# Substitutions in a nanobody modelled against a Barnesiella DUF4252 protein

The target was a DUF4252 domain-containing protein from Barnesiella, possibly represented here by a single domain. The site comprised a face of β-strands with its neighboring loops and helices. All structures and outcomes below are predictions from a structural model, plausible but untested by experiment.

Target sequence: MLVMKRLYKILITSLLLVGTSVAQAQEGLAIAPLFAGQYNHDKQAVVVLIKGDKLKEYHLSLFRSIAITDRPDDVALFEAAVRADSSKANNSETVKSGNNTIAGYYQLPPASPGGENRFILFRKLSPDDATLIYLEGHTQLDRLIKLFINKKQ

Starting nanobody sequence: QVQLVESGGGSVQAGGSLRLSCAASGNTFKRYAMGWFRQAPGKEREGVAALIGYAGITYYADSVKGRFTVSLDNAKNTVYLQMNSLKPEDTALYYCAALRLVPVDIDDLKEYADYWGQGTQVTVSA

Here is the predicted structure of the unmutated complex.
């Protein structure tokens, strides 16, 4: 009993450290597990993955998004993950309604030297509805806000 | 529960233009990405264009890029396909579809369509 408790604690601690140190571009971010496939078959989610030449005009190499509807627990989960990653940002912009933050847009440095900038765009449309977008590319946050947040259709 | 109704098909001479409409029920654009597909006689249904409305991203099959434009009117709950510089090879039955998963390759797009409209015929004469 006591030995298994200690092994459990060591195992949990080791898993947390490994999860925070994985070197893939999106890995090591608190939002990364959200993109691991759990929403791919969710009837209240729209999941998008685009990469390659289709993104060239946007100066992006990767676009991932999850839009969720009528899921207040998942909205809260997304907010918490984005808040955890926001400390890594070297440029950011938030939008508030009253005292509530309803959107957060973050530019993160590359995961490794010579890599592309990383971006997190999060909008809480209501307590039950949110969109999370993760991007990689050779661009800047203000351009992405114009393209994806302030763009008229 | 999703209903999709295409309209705007017809006959046109090569070089002409048509605009297809896809009216969607309820909150479809809030819950789905939208795609346009076509099927010529004796051919497989193929992806033409996709629109991720909440992100403003569009992408196109190489055969239509530069000639076709997909757009959205949220107030009317309608997605459009503007088809310019039409060629006889564009003759097909055109469908709109709602997708919950948008894959990397447009050729795979039909595998992830959850709902389809009935289709609208486009005929382009030489």
């Amino acid at each position: 009993m006591l030995v298994m408790k200690r092994l459990y604690k060591i195992l949990i601690t080791s898993l947390l450290l490994v999860g925070t140190s994985v070197a893939q571009a999106q890995e090591g971010l608190a939002i990364a597990p959200l993109f691991a496939g759990q929403y791919n078959h969710d009837k209240q989610a729209v999941v998008v993955l685009i990469k390659g030449d289709k993104l060239k005009e946007y100066h992006l190499s990767l676009f991932r998004s999850i839009a969720i509807t009528d899921r207040p627990d998942d909205v809260a989960l997304f907010e918490a993950a984005v808040r955890a990653d926001s400390s890594k940002a070297n440029n950011s912009e938030t939008v508030k309604s009253g005292n509530n933050t309803i959107a957060g847009y973050y530019q993160l440095p590359p995961a490794s030297p010579g890599g592309e900038n990383r971006f997190i765009l999060f909008r809480k449309l209501s307590p039950d509805d949110a969109t999370l977008i993760y991007l990689e590319g050779h661009t800047q946050l203000d351009r992405l806000i114009k393209l994806f947040i302030n763009k008229k259709q | 529960q999703v209903q999709l109704v295409e309209s705007g098909g017809g006959s046109v001479q090569a070089g002409g233009s048509l605009r297809l409409s896809c009216a969607a029920s309820g909150n479809t654009f809030k819950r789905y990405a939208m795609g346009w597909f076509r099927q010529a006689p004796g051919k497989e249904r193929e992806g033409v264009a996709a629109l991720i409305g909440y992100a403003g991203i569009t992408y196109y099959a190489d055969s239509v890029k530069g000639r076709f434009t997909v757009s959205l009117d949220n107030a009317k709950n309608t997605v459009y396909l503007q088809m310019n510089s039409l060629k006889p090879e564009d003759t097909a039955l055109y469908y709109c579809a709602a997708l919950r998963l948008v894959p990397v390759d447009i050729d795979d797009l039909k595998e992830y369509a959850d709902y389809w409209g009935q289709g609208t015929q486009v005929t382009v004469s030489a």

Residues are numbered sequentially along each chain, not by an antibody scheme, and belong to the nanobody unless attributed to the target. Initially, CDR3 paired its backbone with target V47 and L49, CDR2 lay against a largely hydrophobic patch around target V48 and F63, and CDR1 formed salt bridges with target D70 and D129. Each trial was compared with the parent sequence, the best design up to that point.

## 1. A33I

In CDR1, A33 only grazed target V46. Its substitution with isoleucine was computed to be favorable, and A33I was carried forward. I33 packed against target V46 and V48, suggesting that the larger hydrophobic side chain filled space over the strand that alanine had left empty.

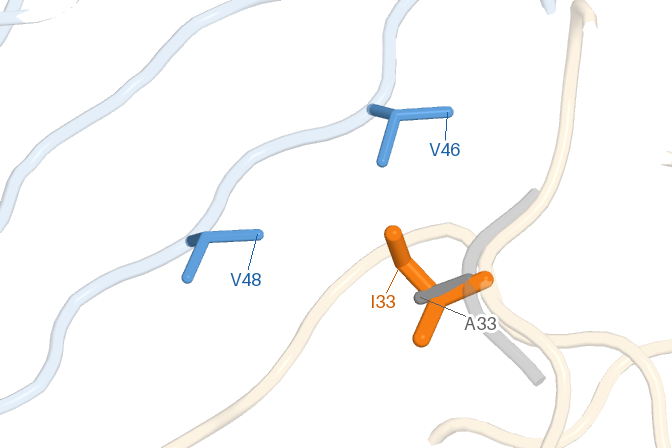
A33I beside target V46 and V48, with the old side chain in gray, the new one in orange and target residues in blue. These views use one predicted model apiece and draw its polar contacts as dashes; some don't hold up in repeat predictions, and the text doesn't count them.

## 2. R100S and L101I

In CDR3, R100 hydrogen-bonded to the backbone of target D42, lay against target K43 and paired its backbone with target V47, which L101 also contacted. With serine and isoleucine in their places, predicted affinity decreased sharply, and the parent sequence was kept. The variant could not be placed reliably on the target. Loss of the arginine's reach was a plausible cause, although the substitutions were not separated.

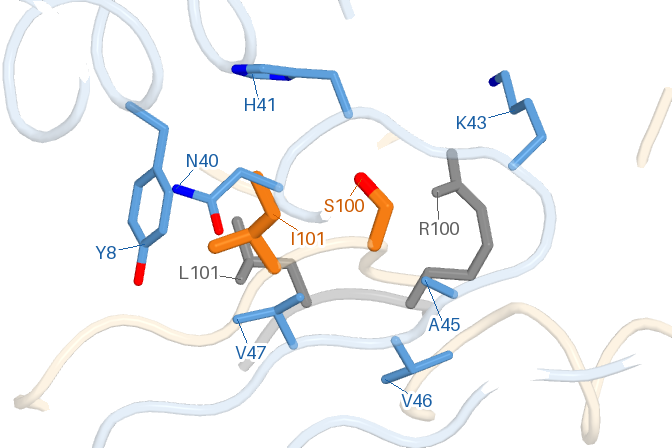
R100S and L101I with target N40, H41, K43, V46 and V47.

## 3. V102L and P103V

In CDR3, V102 formed backbone hydrogen bonds with target V47 and L49 and rested on target V48, while P103 hardly reached target L49. The double substitution was computed to be strongly favorable and entered the parent sequence.

L102 kept the backbone bonds, and V103 packed against target L49. V104 gained a backbone bond to that residue and shifted its packing to target I50, while framework D62 gained a salt bridge with target K54. Removing proline's constraint may have extended the strand pairing, but neither substitution could be credited alone.

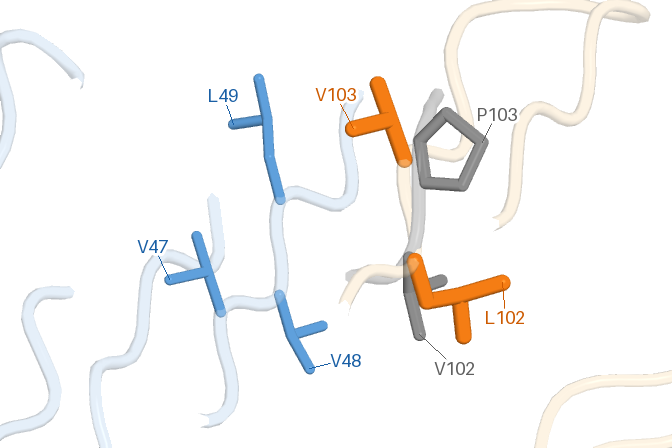
V102L and P103V along target V47, V48 and L49.

## 4. K30T and V104E

K30 in CDR1 lightly touched target T69; V104 in CDR3 paired with the backbone of target L49 and K51 and contacted target I50. Together, the substitutions greatly decreased predicted affinity and were discarded. T30 had no persistent contact. E104 kept the bond to target L49 and lay against target K51, but D105 lost its salt bridge to that lysine. The glutamate may have competed with its acidic neighbor, though K30T could also have contributed.

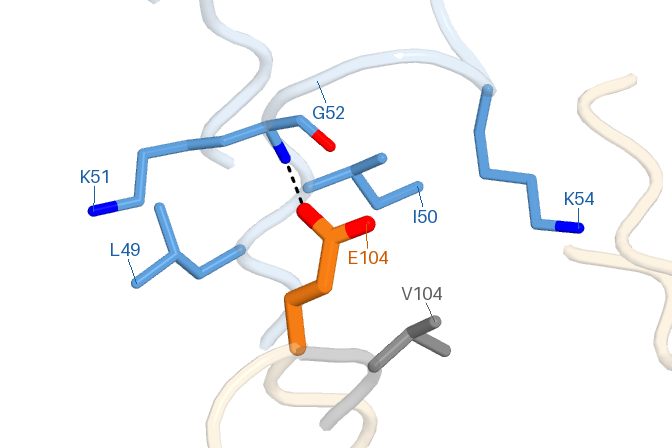
V104E near target L49, I50 and K51, with the previous binder superimposed on the new pose.

## 5. R31Y

R31 in CDR1 formed a salt bridge with target D70. Tyrosine here was computed to be highly unfavorable, so arginine stayed. Y31 packed against target T69 and D129 and hydrogen-bonded to the latter. Despite these contacts, a rigid, neutral ring apparently suited this acidic edge less well than a flexible cation.

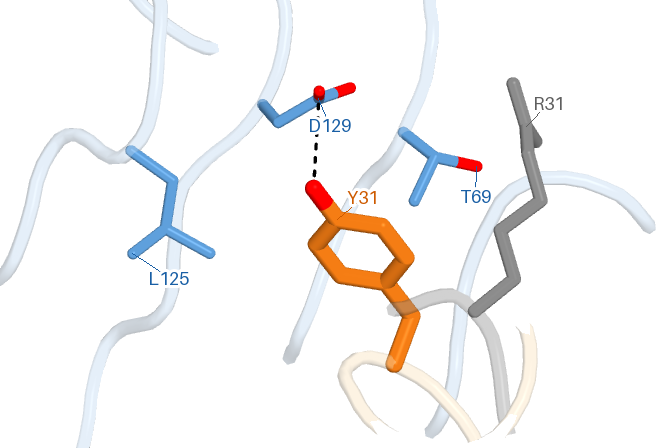
R31Y near target T69 and D129, with the previous binder superimposed on the new pose.

## 6. A55I and Y59W

In CDR2, A55 rested on target F63 and Y59 on target K54. Predicted affinity decreased when both were enlarged, leaving the parent sequence unchanged. Both contacts persisted, and I55 also reached target I133, so the contacts did not explain the decline.

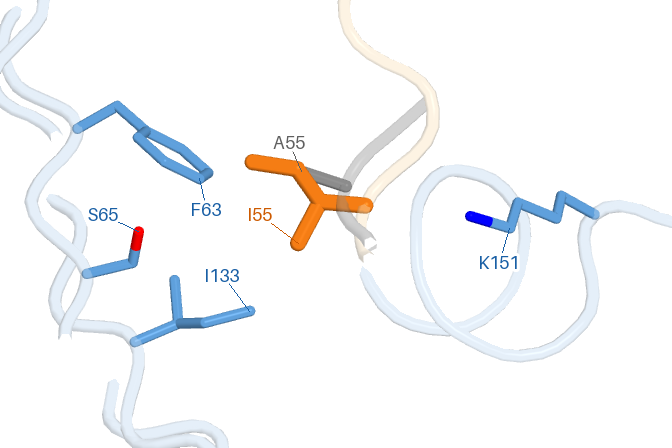
A55I near target F63 and I133, with the previous binder superimposed on the new pose.

## 7. I57L

I57 in CDR2 packed against target F63 and F148. Leucine increased predicted affinity and was retained. L57 kept both contacts and added target I50 and Y58. Because the two residues are isomers, the gain probably reflected shape: branching farther from the backbone appeared to fit this hydrophobic pocket better.

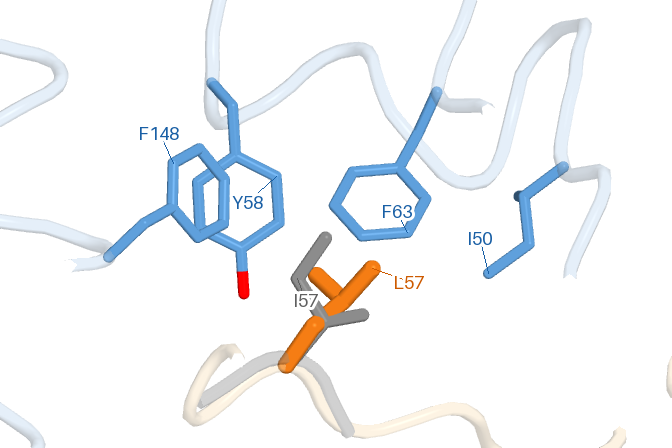
I57L among target I50, Y58, F63 and F148.

## 8. R100L

R100 in CDR3 now hydrogen-bonded to the backbone of target H41 and D42, alongside its contacts with target K43 and V47. Substituting leucine caused a large decrease in predicted affinity and was rejected. L100 retained only the backbone pairing with target V47. I33 and L102 gained packing on target V48, but K30 and R31 lost their salt bridges. The result suggested that arginine's side-chain hydrogen bonds, which leucine cannot supply, anchored CDR3 to the target loop.

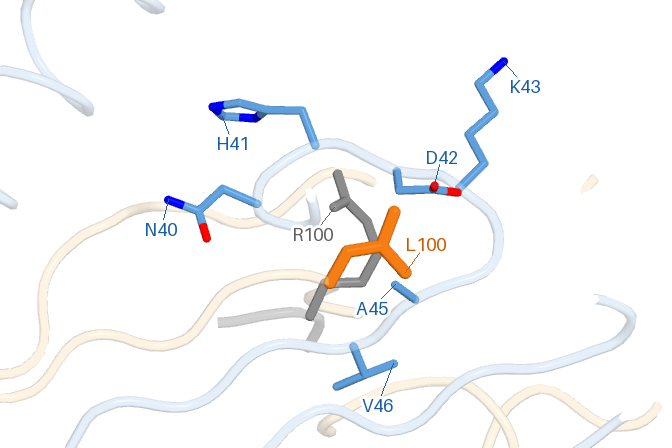
R100L beside target H41, D42, K43 and V46.

## 9. L99G and I106L

Two CDR3 residues had marginal contacts, L99 with target V46 and I106 with target K51. Their joint substitution was computed to be favorable and became part of the parent sequence.

Neither new residue touched the target consistently. Elsewhere, I33 packed on target V48, Y59 on target I50, and the Y60 backbone hydrogen-bonded to target K54, so the binder may have settled differently. The K30 and R31 salt bridges disappeared here too, suggesting that their loss alone did not account for earlier declines.

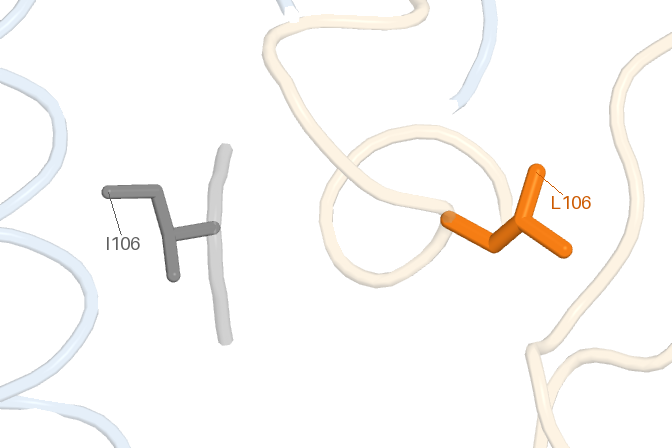
I106L, with the previous binder superimposed on the new pose and no target residue near enough to draw.

## 10. D107E

D107 in CDR3 made only glancing contact with target K9. Lengthening it to glutamate decreased predicted affinity, and aspartate was kept. E107 engaged the lysine no better, while V104 lost its backbone bond to target L49, possibly through a disturbance of the loop.

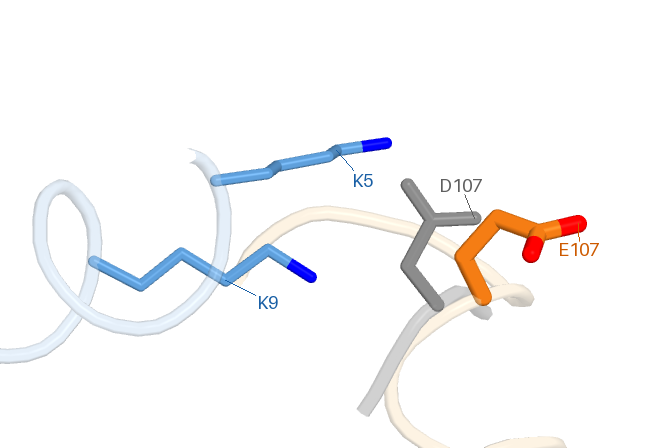
D107E near target K5 and K9.

## 11. V104Y

V104 in CDR3 packed against target L49 and paired with its backbone. Tyrosine was computed to be roughly neutral and was not adopted. Y104 preserved both interactions and also reached target K9, I12 and K51. The position evidently had room for a ring, but broader contact brought no predicted benefit.

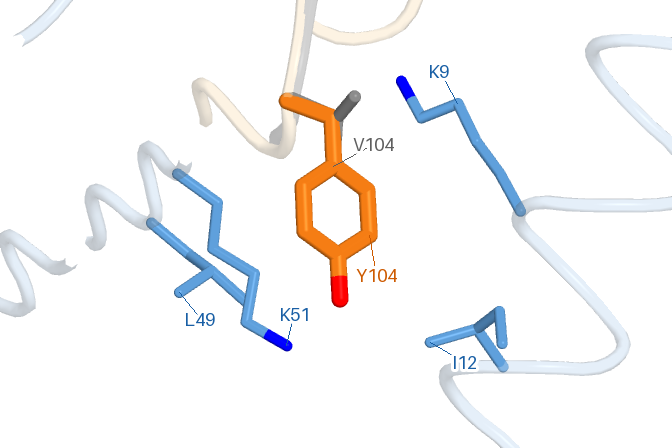
V104Y among target K9, I12, L49 and K51.

## 12. R100I and L101F

In CDR3, R100 hydrogen-bonded to the backbone of target D42, K43 and V47 and lay against target K43 and V46; L101 contacted target N40 and V47. The paired substitution was computed to be unfavorable and was dropped.

Both new residues reached target H41, Y112 hydrogen-bonded to it, and D114 formed a salt bridge with target K43. However, the arginine's bonds to the loop were lost, as were the contact of L102 with target I50 and the backbone bond of V104. The new interactions may have compensated only in part.

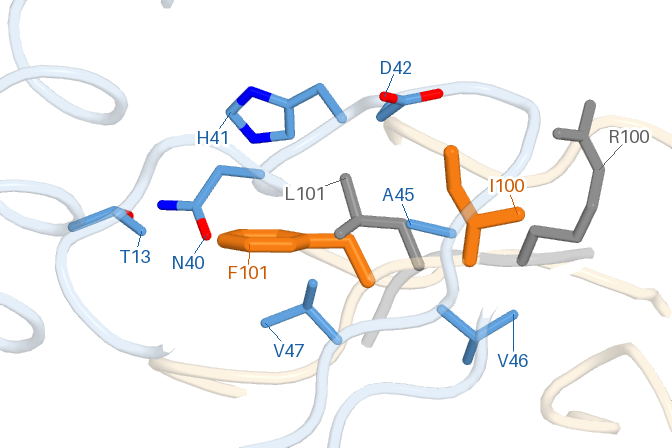
R100I and L101F with target N40, H41, D42, V46 and V47.

## 13. L102P

L102 in CDR3 paired its backbone with target V47 and L49 and packed against target I50. With proline, predicted affinity decreased steeply, and leucine remained. P102 merely brushed target V47. Y60 and D62 lost their bonds to target K54, and R100 its bond to target D42. Proline lacks an amide hydrogen and restricts the backbone, which probably broke the strand pairing and loosened the wider interface.

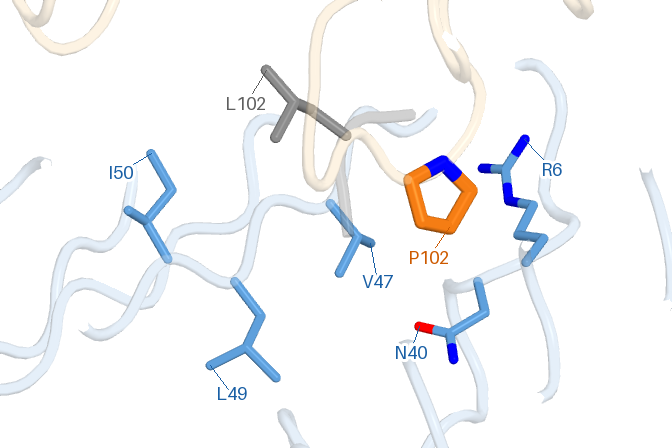
L102P near target V47, L49 and I50.

## 14. L57I and L102V

L57 in CDR2 contacted target I50, L55, Y58, F63 and F148, while L102 in CDR3 contacted target I50 and paired with the strand. Restoring both starting residues was computed to be very unfavorable, so the leucines were kept.

The backbone bonds at position 102 survived, but positions 57, 59 and 102 all lost target I50. Position 57 also lost target L55, and V103 lost target L49. Packing around target I50 therefore seemed important, although the cost could not be divided between the substitutions.

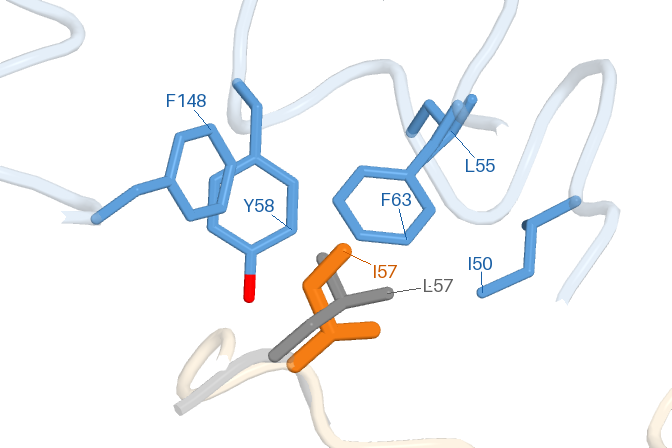
L57I among target I50, L55, Y58, F63 and F148.

## 15. R100E

R100 in CDR3 held the loop at target D42 and K43 and contacted target V46 and V47. Reversing its charge produced a large decrease in predicted affinity, and the parent sequence stood. No reliable binding arrangement emerged. Glutamate cannot donate side-chain hydrogen bonds to backbone carbonyls and may also have been repelled by target D42.

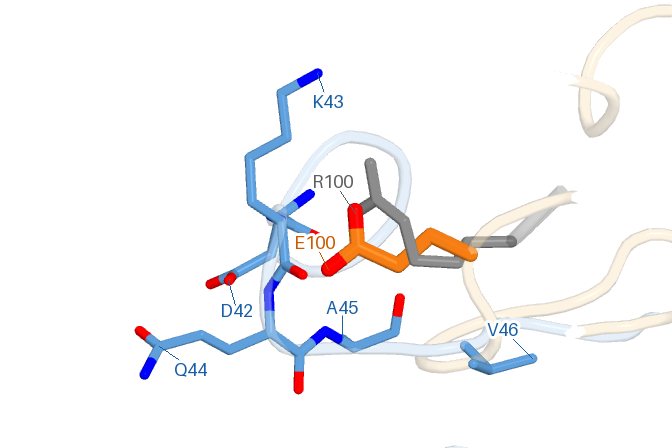
R100E near target D42, K43 and V46, with the variant superimposed on the earlier design's pose.

## The resulting design

The best design came from trial 9 and carried A33I, I57L, L99G, V102L, P103V and I106L. Its predicted affinity was far greater than that of the starting nanobody, and its interface was modelled with confidence.

Final sequence: QVQLVESGGGSVQAGGSLRLSCAASGNTFKRYIMGWFRQAPGKEREGVAALIGYAGLTYYADSVKGRFTVSLDNAKNTVYLQMNSLKPEDTALYYCAAGRLLVVDLDDLKEYADYWGQGTQVTVSA

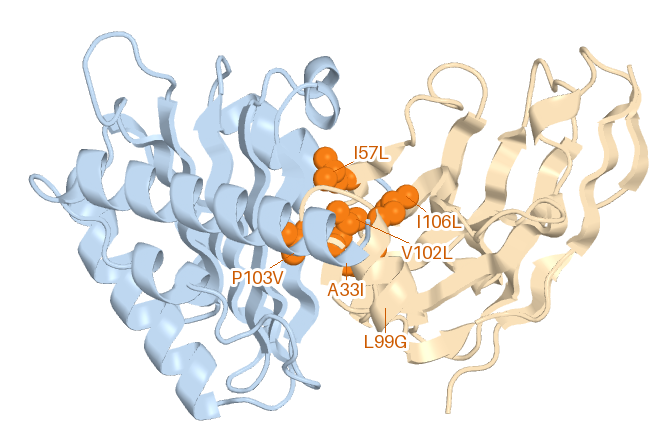
The final complex, with the target in pale blue, the binder in pale orange and side chains that differ from the start as orange spheres.

## What the predictions favored

The predictions favored a binder that paired CDR3 positions 100–104 with the strand at target V47 and L49, using hydrophobic, non-proline residues at 102 and 103. Arginine was preferred at 100, where it hydrogen-bonded to the loop around target D42, and outperformed tyrosine at 31. Isoleucine at 33 covered target V46 and V48, while leucines at 57 and 102 converged on target I50. Y54, never varied, packed on the strands and hydrogen-bonded to target S65.

The changes to avoid were replacing R100, introducing proline at 102, lengthening D107 and returning to β-branched residues at both 57 and 102. The pairs K30T with V104E and A55I with Y59W were also disfavored. Overall, the model favored intact backbone pairing and well-fitted hydrophobic side chains over added bulk.